Q: What is the target?

A: It is centromere protein M from a scallop (family Pectinidae), or possibly one domain of it. Its partner here is a 67-residue minibinder.

Q: These are the starting sequences.

Target: MTEVENESLVLKPFDKLPLLHTATILLIGSEGVGKHDLAKSIVGIDTDVSYQVRTTVRLPLPSIKETSRPRIDFVCFIVDLTNKESFNNIEESLKYIDGRYFLGRACFVALKVKNNASRCVHLEVLTSLADHCGVPILYGGLETDAESMTLARQILTMTEIAAGFKKNVSPALIDATKIAFNLL

Binder: GILRRMRVSYKDPNGEIIYVAKLVLVPDEETAKKLDELMEKYPLGEFESEEEYKKFFLEKFGVDVDN

Backbone model:
């Protein structure tokens, strides 16, 4: 019974149809961690693809969101190093994500990296968790536009690869069609 | 058509905010200038629903955001 319930609650990378020509990113993090500010930074990146950013406090997704969502191509687990609850929230959420996301479709985002005075999440605890999952950690902050845009660019780059919009340099035939629209 | 990027947010039926960066094809240069002026004033267009956002761009700019 528990295994069946856990499986039905697990976020899976290919159980939904993708949005047409659009990559979808899910940002997971505690209330007030900065999910919406990061989402705004991501959509501010100038790129040749369309994308959508969704947020949630935790996994599993509420059942109504799970029923209505498109495919989620990339997942960000956001941890504020000065907020232990934000880490506990992510640790618990990891029980509800399919391991195939750990094959280039997820990352951790560690915030407040330079605030040693208020740190309550040890970096080695986070790096151990990330190593166990095989998932990269992006370190940064949301306090300046430069920091936010750096994180946003990194997330978007990984998302475009995960969603199949970047196939090792050479534009596919579809990409050539997009370029032609730009030149007209 | 002329390619432009739009940045919007809208609420889904559950009230959750969805953020979208969308590449759209604008019918002519005059319309593209109008859209550029709007995006300068409102870098992120905020809408109460997906239907409201799509209707706004179709009616005001002739842009089908699903293309």
């Amino acid at each position: 019974m528990t295994e069946v319930e856990n499986e039905s609650l697990v976020l899976k990378p290919f159980d939904k149809l993708p949005l047409l020509h659009t990559a979808t990113i899910l940002l997971i993090g505690s209330e007030g961690v900065g999910k919406h500010d990061l989402a705004k930074s991501i959509v501010g990146i100038d790129t040749d693809v369309s994308y959508q950013v969704r947020t949630t406090v935790r996994l599993p997704l509420p059942s109504i969101k799970e029923t209505s969502r498109p495919r989620i191509d990339f997942v960000c687990f956001i941890v504020d190093l000065t907020n232990k609850e934000s880490f506990n929230n992510i640790e618990e959420s990891l029980k509800y994500i399919d391991g195939r996301y750990f094959l280039g479709r997820a990352c951790f985002v560690a915030l407040k990296v330079k605030n040693n005075a208020s740190r309550c999440v040890h970096l080695e605890v986070l790096t151990s968790l990330a190593d166990h999952c095989g998932v990269p950690i992006l370190y940064g902050g949301l306090e300046t536009d430069a920091e936010s845009m750096t994180l946003a660019r990194q997330i978007l780059t990984m998302t475009e690869i995960a969603a199949g919009f970047k196939k090792n340099v050479s534009p596919a035939l579809i990409d050539a069609t997009k370029i032609a629209f730009n030149l007209l | 058509g002329i390619l432009r990027r739009m940045r919007v947010s809208y609420k889904d039926p559950n009230g959750e905010i969805i953020y979208v960066a969308k590449l759209v094809l604008v019918p002519d240069e005059e319309t593209a200038k109008k859209l550029d002026e709007l995006m300068e004033k409102y870098p992120l267009g905020e809408f109460e629903s997906e239907e409201e956002y799509k209707k706004f761009f179709l009616e005001k700019f002739g842009v089908d955001v699903d293309n």

Where do they meet?

A: The binder's second strand pairs with the target strand around Tyr51 and Val53. Alongside lie a target helix carrying His36, Ala39, Lys40 and Val43, and a loop from Ile45 to Val49. All structures and outcomes here come from computation, not experiment.

Q: What does R7K/V20I/A21N do to the binder?

A: Arg7 rests on target Val43, Val20 hardly reaches the target, and Ala21 lies against target Val43 and Tyr51. Predicted binding is essentially unchanged. Lys7 forms a salt bridge with target Asp46 and Asn21 adds hydrogen bonds, but these bring no net benefit. The starting design remains the current lead.

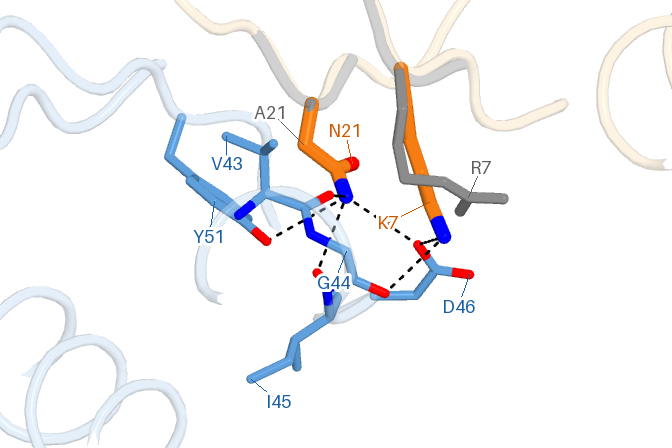
A21N and R7K near target Val43, Asp46 and Tyr51, with old side chains gray, new ones orange and target residues blue. Here and below, any dashes link polar atoms that lie close in one sampled model; the text counts only contacts that most of the models share.

Q: What about A21S alone?

A: Besides its side-chain contacts, Ala21 pairs with the backbone of target Tyr51. This design is a better predicted binder and becomes the current lead. Ser21 keeps the same contacts, while binder Arg7 gains hydrogen bonds to the target backbone at Gly44 and Ile45, so the benefit may be indirect.

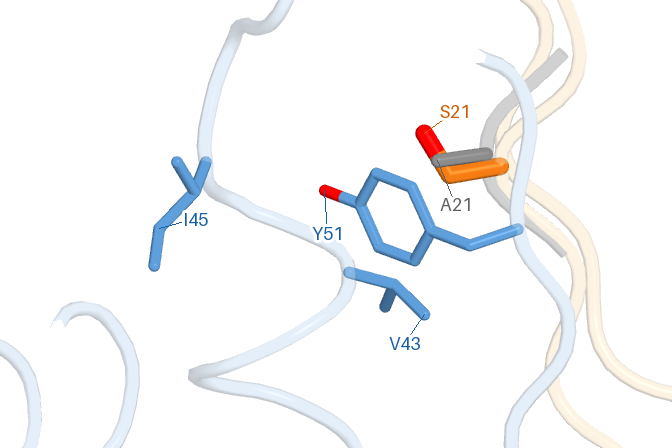
A21S beside target Val43, Ile45 and Tyr51.

Q: And R5K/D12N/Y19G?

A: In the current lead, Arg5 bridges to target Asp46 and bonds to the backbone of Thr47 and Val49. Asp12 grazes target Lys65, and Tyr19 covers the target helix, hydrogen-bonding to His36. Predicted binding is greatly reduced. Lys5 lacks the salt bridge, Gly19 retains only backbone pairing, and binder Arg7 loses its backbone bonds. Uncovering the helix is probably costly, though the mutations cannot be separated.

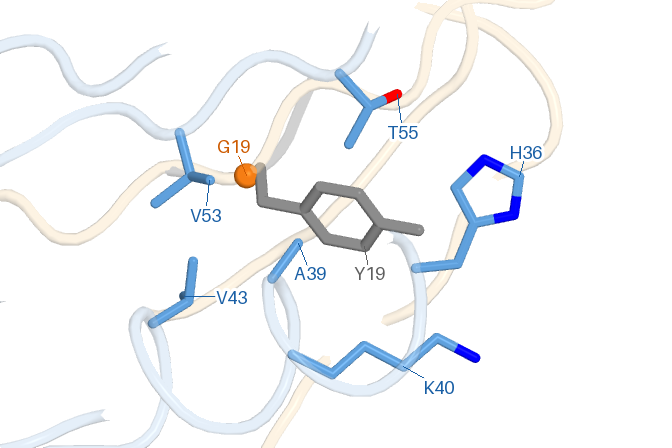
Y19G facing target His36, Ala39, Lys40 and Val43.

Q: How does R7L/S21L fare?

A: Arg7 bonds to the target backbone from Val43 to Ile45 and bridges to Asp46; Ser21 sits against target Val43 and Tyr51. The pair is predicted to weaken binding. Leu21 keeps serine's contacts, but Leu7 merely touches target Val43, suggesting that the lost polar bonds matter.

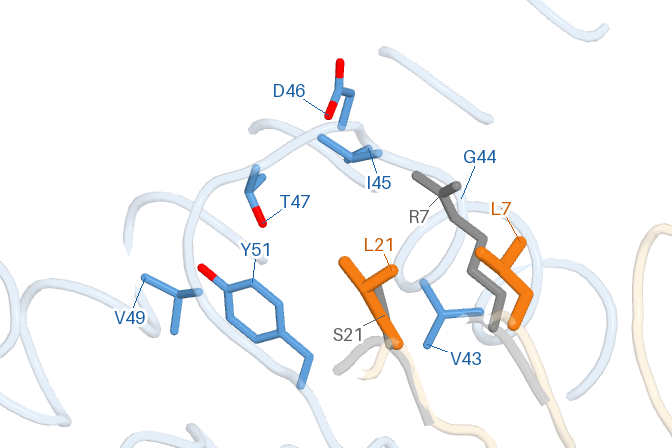
S21L and R7L near target Val43, Asp46 and Tyr51.

Q: What happens with R5K/R7Q?

A: Both arginines engage target Asp46 and the nearby backbone. The result is a poorer predicted binder. Lys5 still bonds to the loop and Gln7 leans on target Val43, but neither bridges to Asp46. Arginine's broad guanidinium group may be better at holding a carboxylate and backbone carbonyls together.

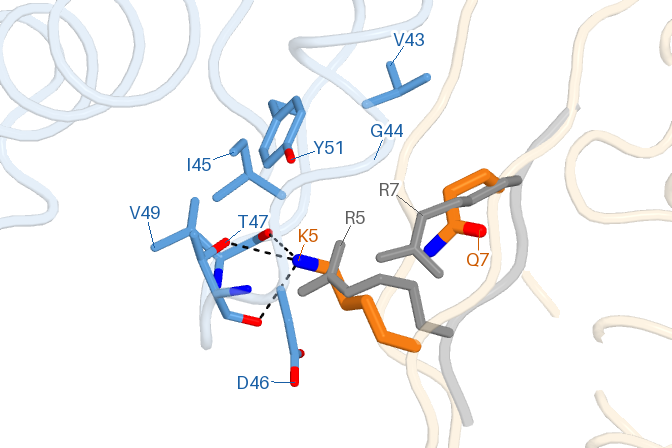
R5K and R7Q along the target stretch from Val43 to Val49.

Q: And R5F/K22A?

A: Arg5 holds the target's Asp46 loop, and Lys22 lies against target Ser50. Predicted binding is sharply reduced. Phe5 rests on target Asp46 and Thr47 without bonding to them, and Ala22 scarcely reaches Ser50. A nonpolar ring seems ill suited to this acidic loop, although either mutation could contribute.

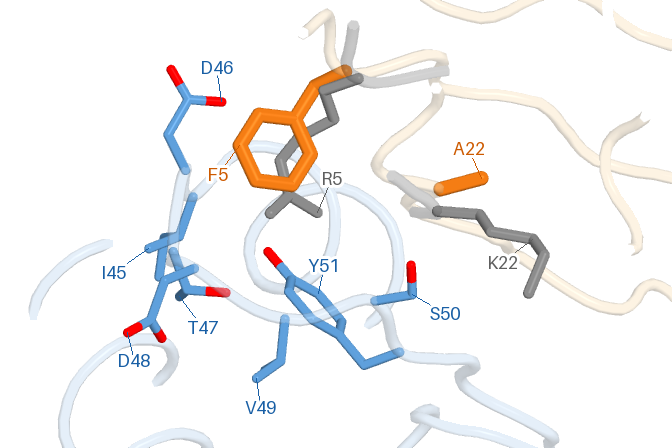
R5F and K22A near target Asp46, Thr47 and Ser50.

Q: What does N14L/E16T/S21W do?

A: Asn14 brushes target Ile64 and Lys65, Glu16 forms a salt bridge with that lysine, and Ser21 contacts target Val43 and Tyr51. Predicted binding stays about the same, so the current lead stands. Leu14 adds packing, Thr16 hydrogen-bonds to target Lys65, and Trp21 spreads across the Asp46 loop. Both binder arginines lose bonds to the target backbone, perhaps cancelling the gains.

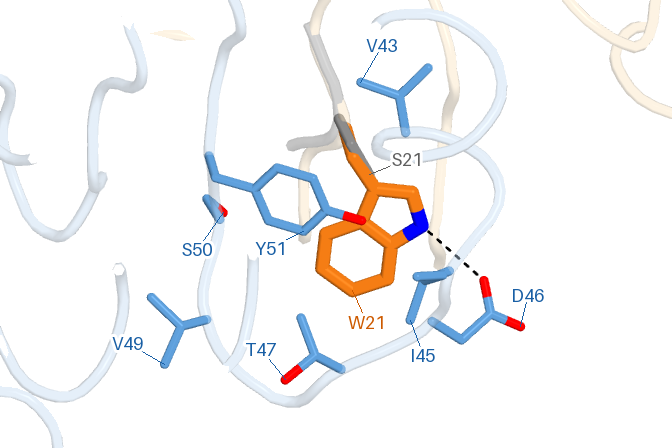
S21W with target Val43, Asp46, Val49 and Tyr51.

Q: How about I17Y/I18M/Y19F?

A: Ile17 skims target Val53 and Thr55, Ile18 sits on target Gln52 and Arg54, and Tyr19 donates or accepts a hydrogen bond at target His36. This design is a poorer predicted binder. Tyr17 remains peripheral, Met18 loses target Gln52, and Phe19 covers the helix without the hydrogen bond. Either loss might be responsible.

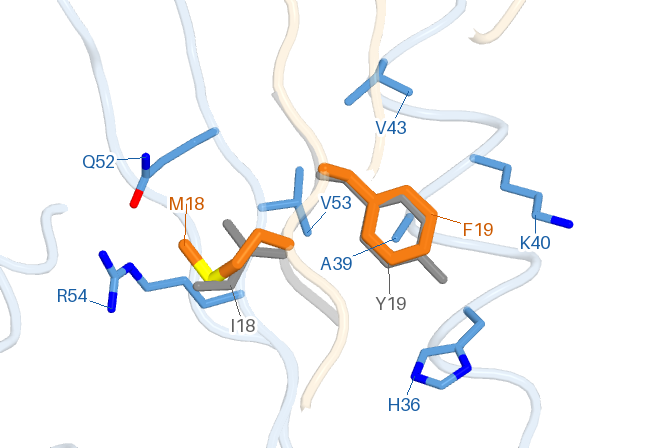
Y19F and I18M near target His36, Gln52 and Arg54.

Q: And I18M by itself?

A: Ile18 spans target Gln52 and Arg54. Replacing it is predicted to weaken binding. Met18 touches only Arg54. Isoleucine branches at its beta carbon, which suits strands and probably keeps it close to both residues. The preceding result therefore need not reflect the missing tyrosine hydroxyl.

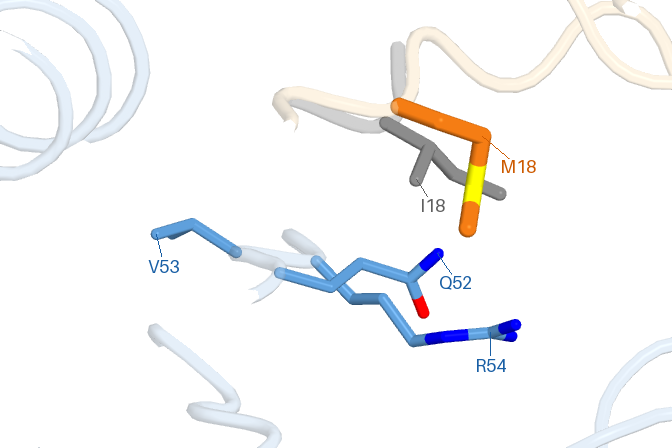
I18M opposite target Gln52, Val53 and Arg54.

Q: What follows from R5T/P13I/I18S?

A: Arg5 grips the target's Asp46 loop, Pro13 has no lasting contact, and Ile18 covers target Gln52 and Arg54. Predicted binding is reduced. Ile13 reaches target Ile64, but Thr5 loses hold and Ser18 makes only glancing contact. Both are probably too short to replace the original interactions.

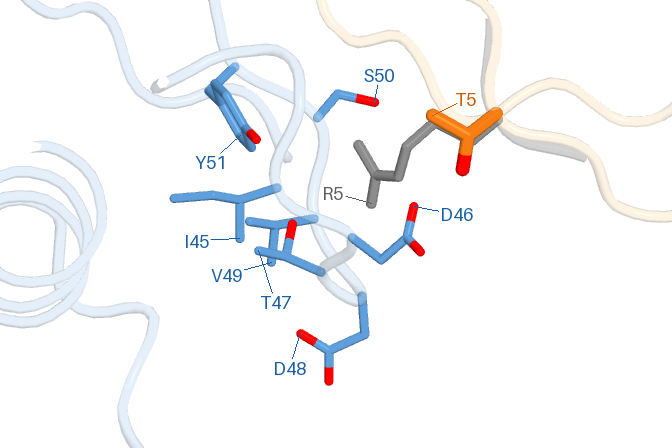
R5T beside target Asp46, Thr47 and Val49.

Q: What about R7Y?

A: Arg7 ties target Asp46 to the backbone around Gly44. The design is a much poorer predicted binder. Tyr7 lies on target Val43 and Gly44, with neither the salt bridge nor the hydrogen bonds. This single mutation suggests that packing cannot replace charge and hydrogen-bond donors here.

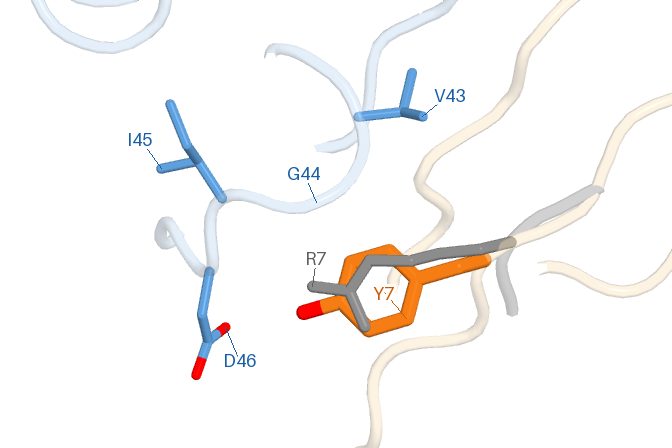
R7Y near target Val43, Gly44, Ile45 and Asp46.

Q: And E16N/L38F?

A: Glu16 pairs with target Lys65, while Leu38, in a binder helix, has no steady target contact. Predicted binding is improved, making this the current lead. Asn16 shifts onto target Thr55, binder Ile17 pairs with that residue's backbone, and binder Asn14 meets target Pro62. Longer strand pairing may outweigh the lost salt bridge. Phe38 stays off the interface but could act through the fold.

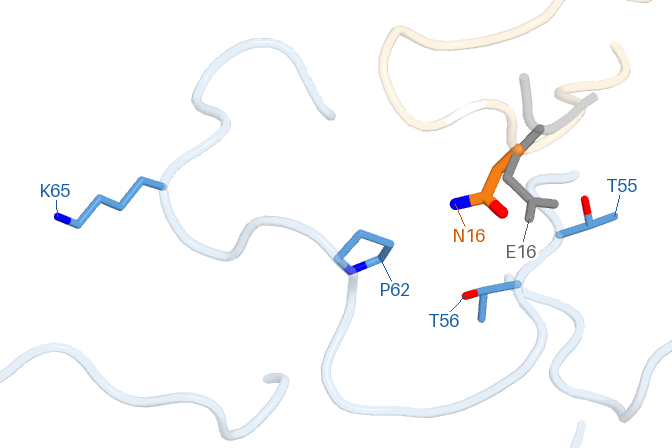
E16N among target Thr55, Thr56, Pro62 and Lys65.

Q: What does M6L do?

A: Met6, in the binder's first strand, makes no sustained target contact. Predicted binding is about level. Leu6 makes none either, and the current lead is retained.

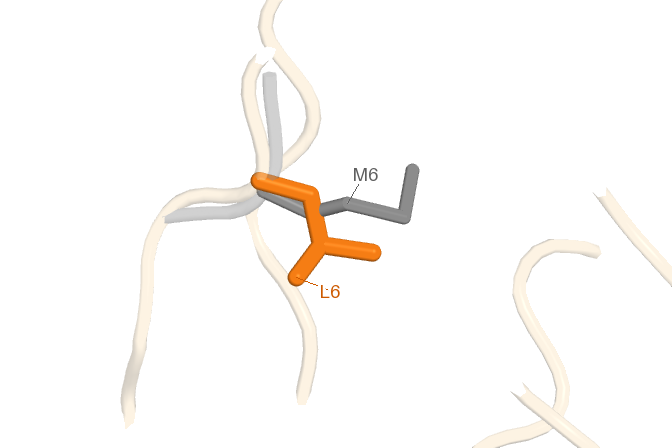
M6L, with no target residue close enough to draw.

Q: And M6L/I18V/G45P together?

A: Binder Met6 and Gly45 are off the interface, while Ile18 contacts target Gln52 and Arg54. The combination is predicted to strengthen binding and becomes the current lead. Val18 keeps both contacts, and binder Asp12 gains a salt bridge with target Arg54 while losing a like-charge approach to Glu66. Valine may leave room for that bridge, and Pro45 may stiffen its binder loop, but neither is tested alone.

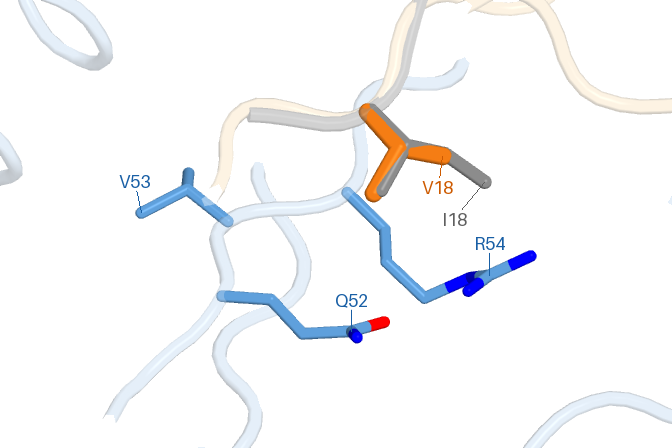
I18V against target Gln52, Val53 and Arg54.

Q: How does R5F/D12T/L23F compare?

A: Arg5 and Asp12 bridge to target Asp46 and Arg54 respectively, and Leu23 lies on target Asp48 and Val49. Predicted binding is greatly reduced. Phe23 preserves leucine's contacts, but Phe5 and Thr12 only skim the target. Losing both salt bridges is the likely cause.

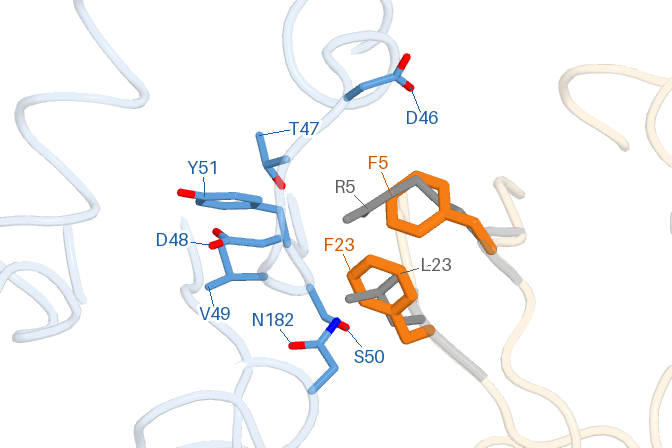
L23F and R5F near target Asp46, Asp48 and Val49.

Q: What about D12N/V20L/S21T?

A: Asp12 pairs with target Arg54, Val20 is marginal, and Ser21 meets target Val43 and Tyr51. This is a far poorer predicted binder. Leu20 reaches target Gln52 and Thr21 keeps serine's contacts, while neutral Asn12 loses the salt bridge. That loss may contribute, but the contacts do not fully explain so large a drop.

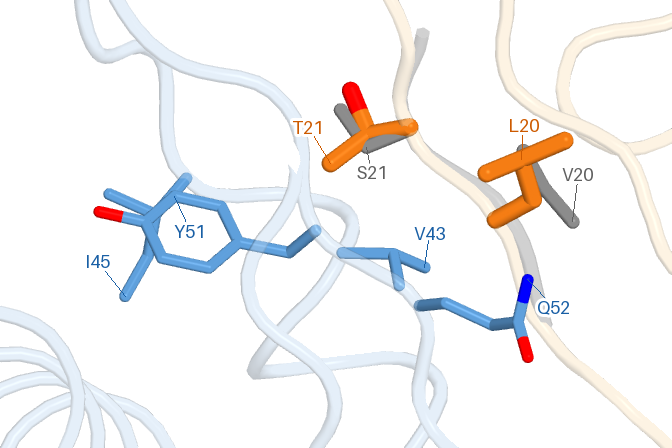
S21T and V20L near target Val43, Tyr51 and Gln52.

Q: And P13M/V18L?

A: Pro13 grazes target Thr67, and Val18 covers target Gln52 and Arg54. These mutations are predicted to weaken binding. Met13 has no steady contact, and Leu18, like methionine before it, misses Gln52. Binder Asp12 loses its bridge and Ile17 its pairing with target Thr55. Beta branching again appears useful, though removing proline could also unsettle the turn.

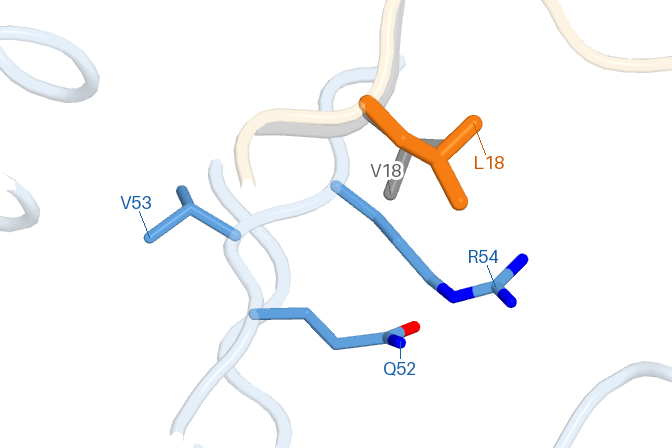
V18L facing target Gln52, Val53 and Arg54.

Q: What happens with N14D/Y19P/L23H?

A: Asn14 touches target Pro62, Tyr19 covers the target helix, and Leu23 rests on target Asp48 and Val49. Predicted binding is much reduced. Asp14 bridges to target Lys65 and His23 keeps leucine's contacts, but Pro19 loses target His36 and Lys40, and binder Asp12 loses its bridge. Proline probably covers too little helix and, lacking an amide hydrogen, suits strand pairing poorly.

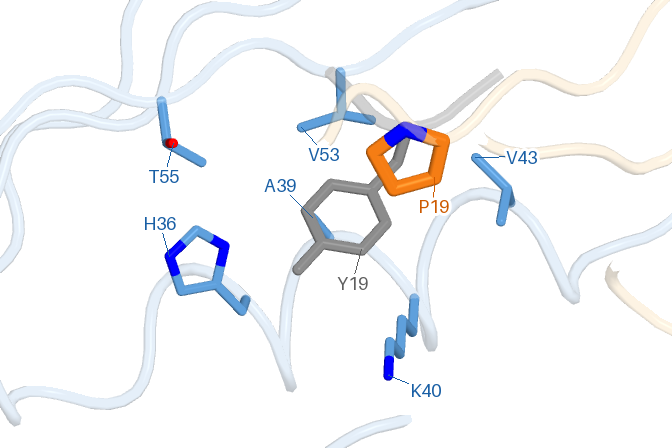
Y19P beside target His36, Ala39, Lys40 and Val53.

Q: Which design is best overall?

A: The one carrying M6L/E16N/I18V/A21S/L38F/G45P. It is a far better predicted binder than the starting design, and its interface is modelled with confidence.

Final sequence: GILRRLRVSYKDPNGNIVYVSKLVLVPDEETAKKLDEFMEKYPLPEFESEEEYKKFFLEKFGVDVDN

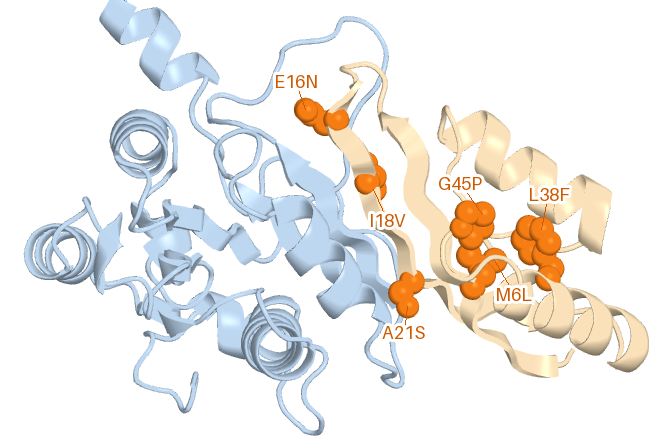
The final complex, with the target pale blue, the binder pale orange and side chains that differ from the start as orange spheres.

Q: What does this target want from a binder?

A: The predictions favor a strand whose positions 17, 19 and 21 pair with target Thr55, Val53 and Tyr51. Binder arginines at 5 and 7 suit target Asp46 and the surrounding backbone, although lysine at 7 is tolerated in one combination. Binder Tyr19 covers the target helix, while a beta-branched residue at 18 spans target Gln52 and Arg54, with binder Asp12 supplying a complementary charge. Serine is preferred to alanine at binder position 21, where larger residues show no net gain. Asn16 is favored together with Phe38, both in the binder.

The predictions argue against uncharged residues at binder positions 5 and 7, methionine or leucine at 18, glycine or proline at 19, and neutralizing Asp12 once its bridge has formed. Much of this rests on combined mutations; the clearest single cases are the gain from A21S and the losses from I18M and R7Y.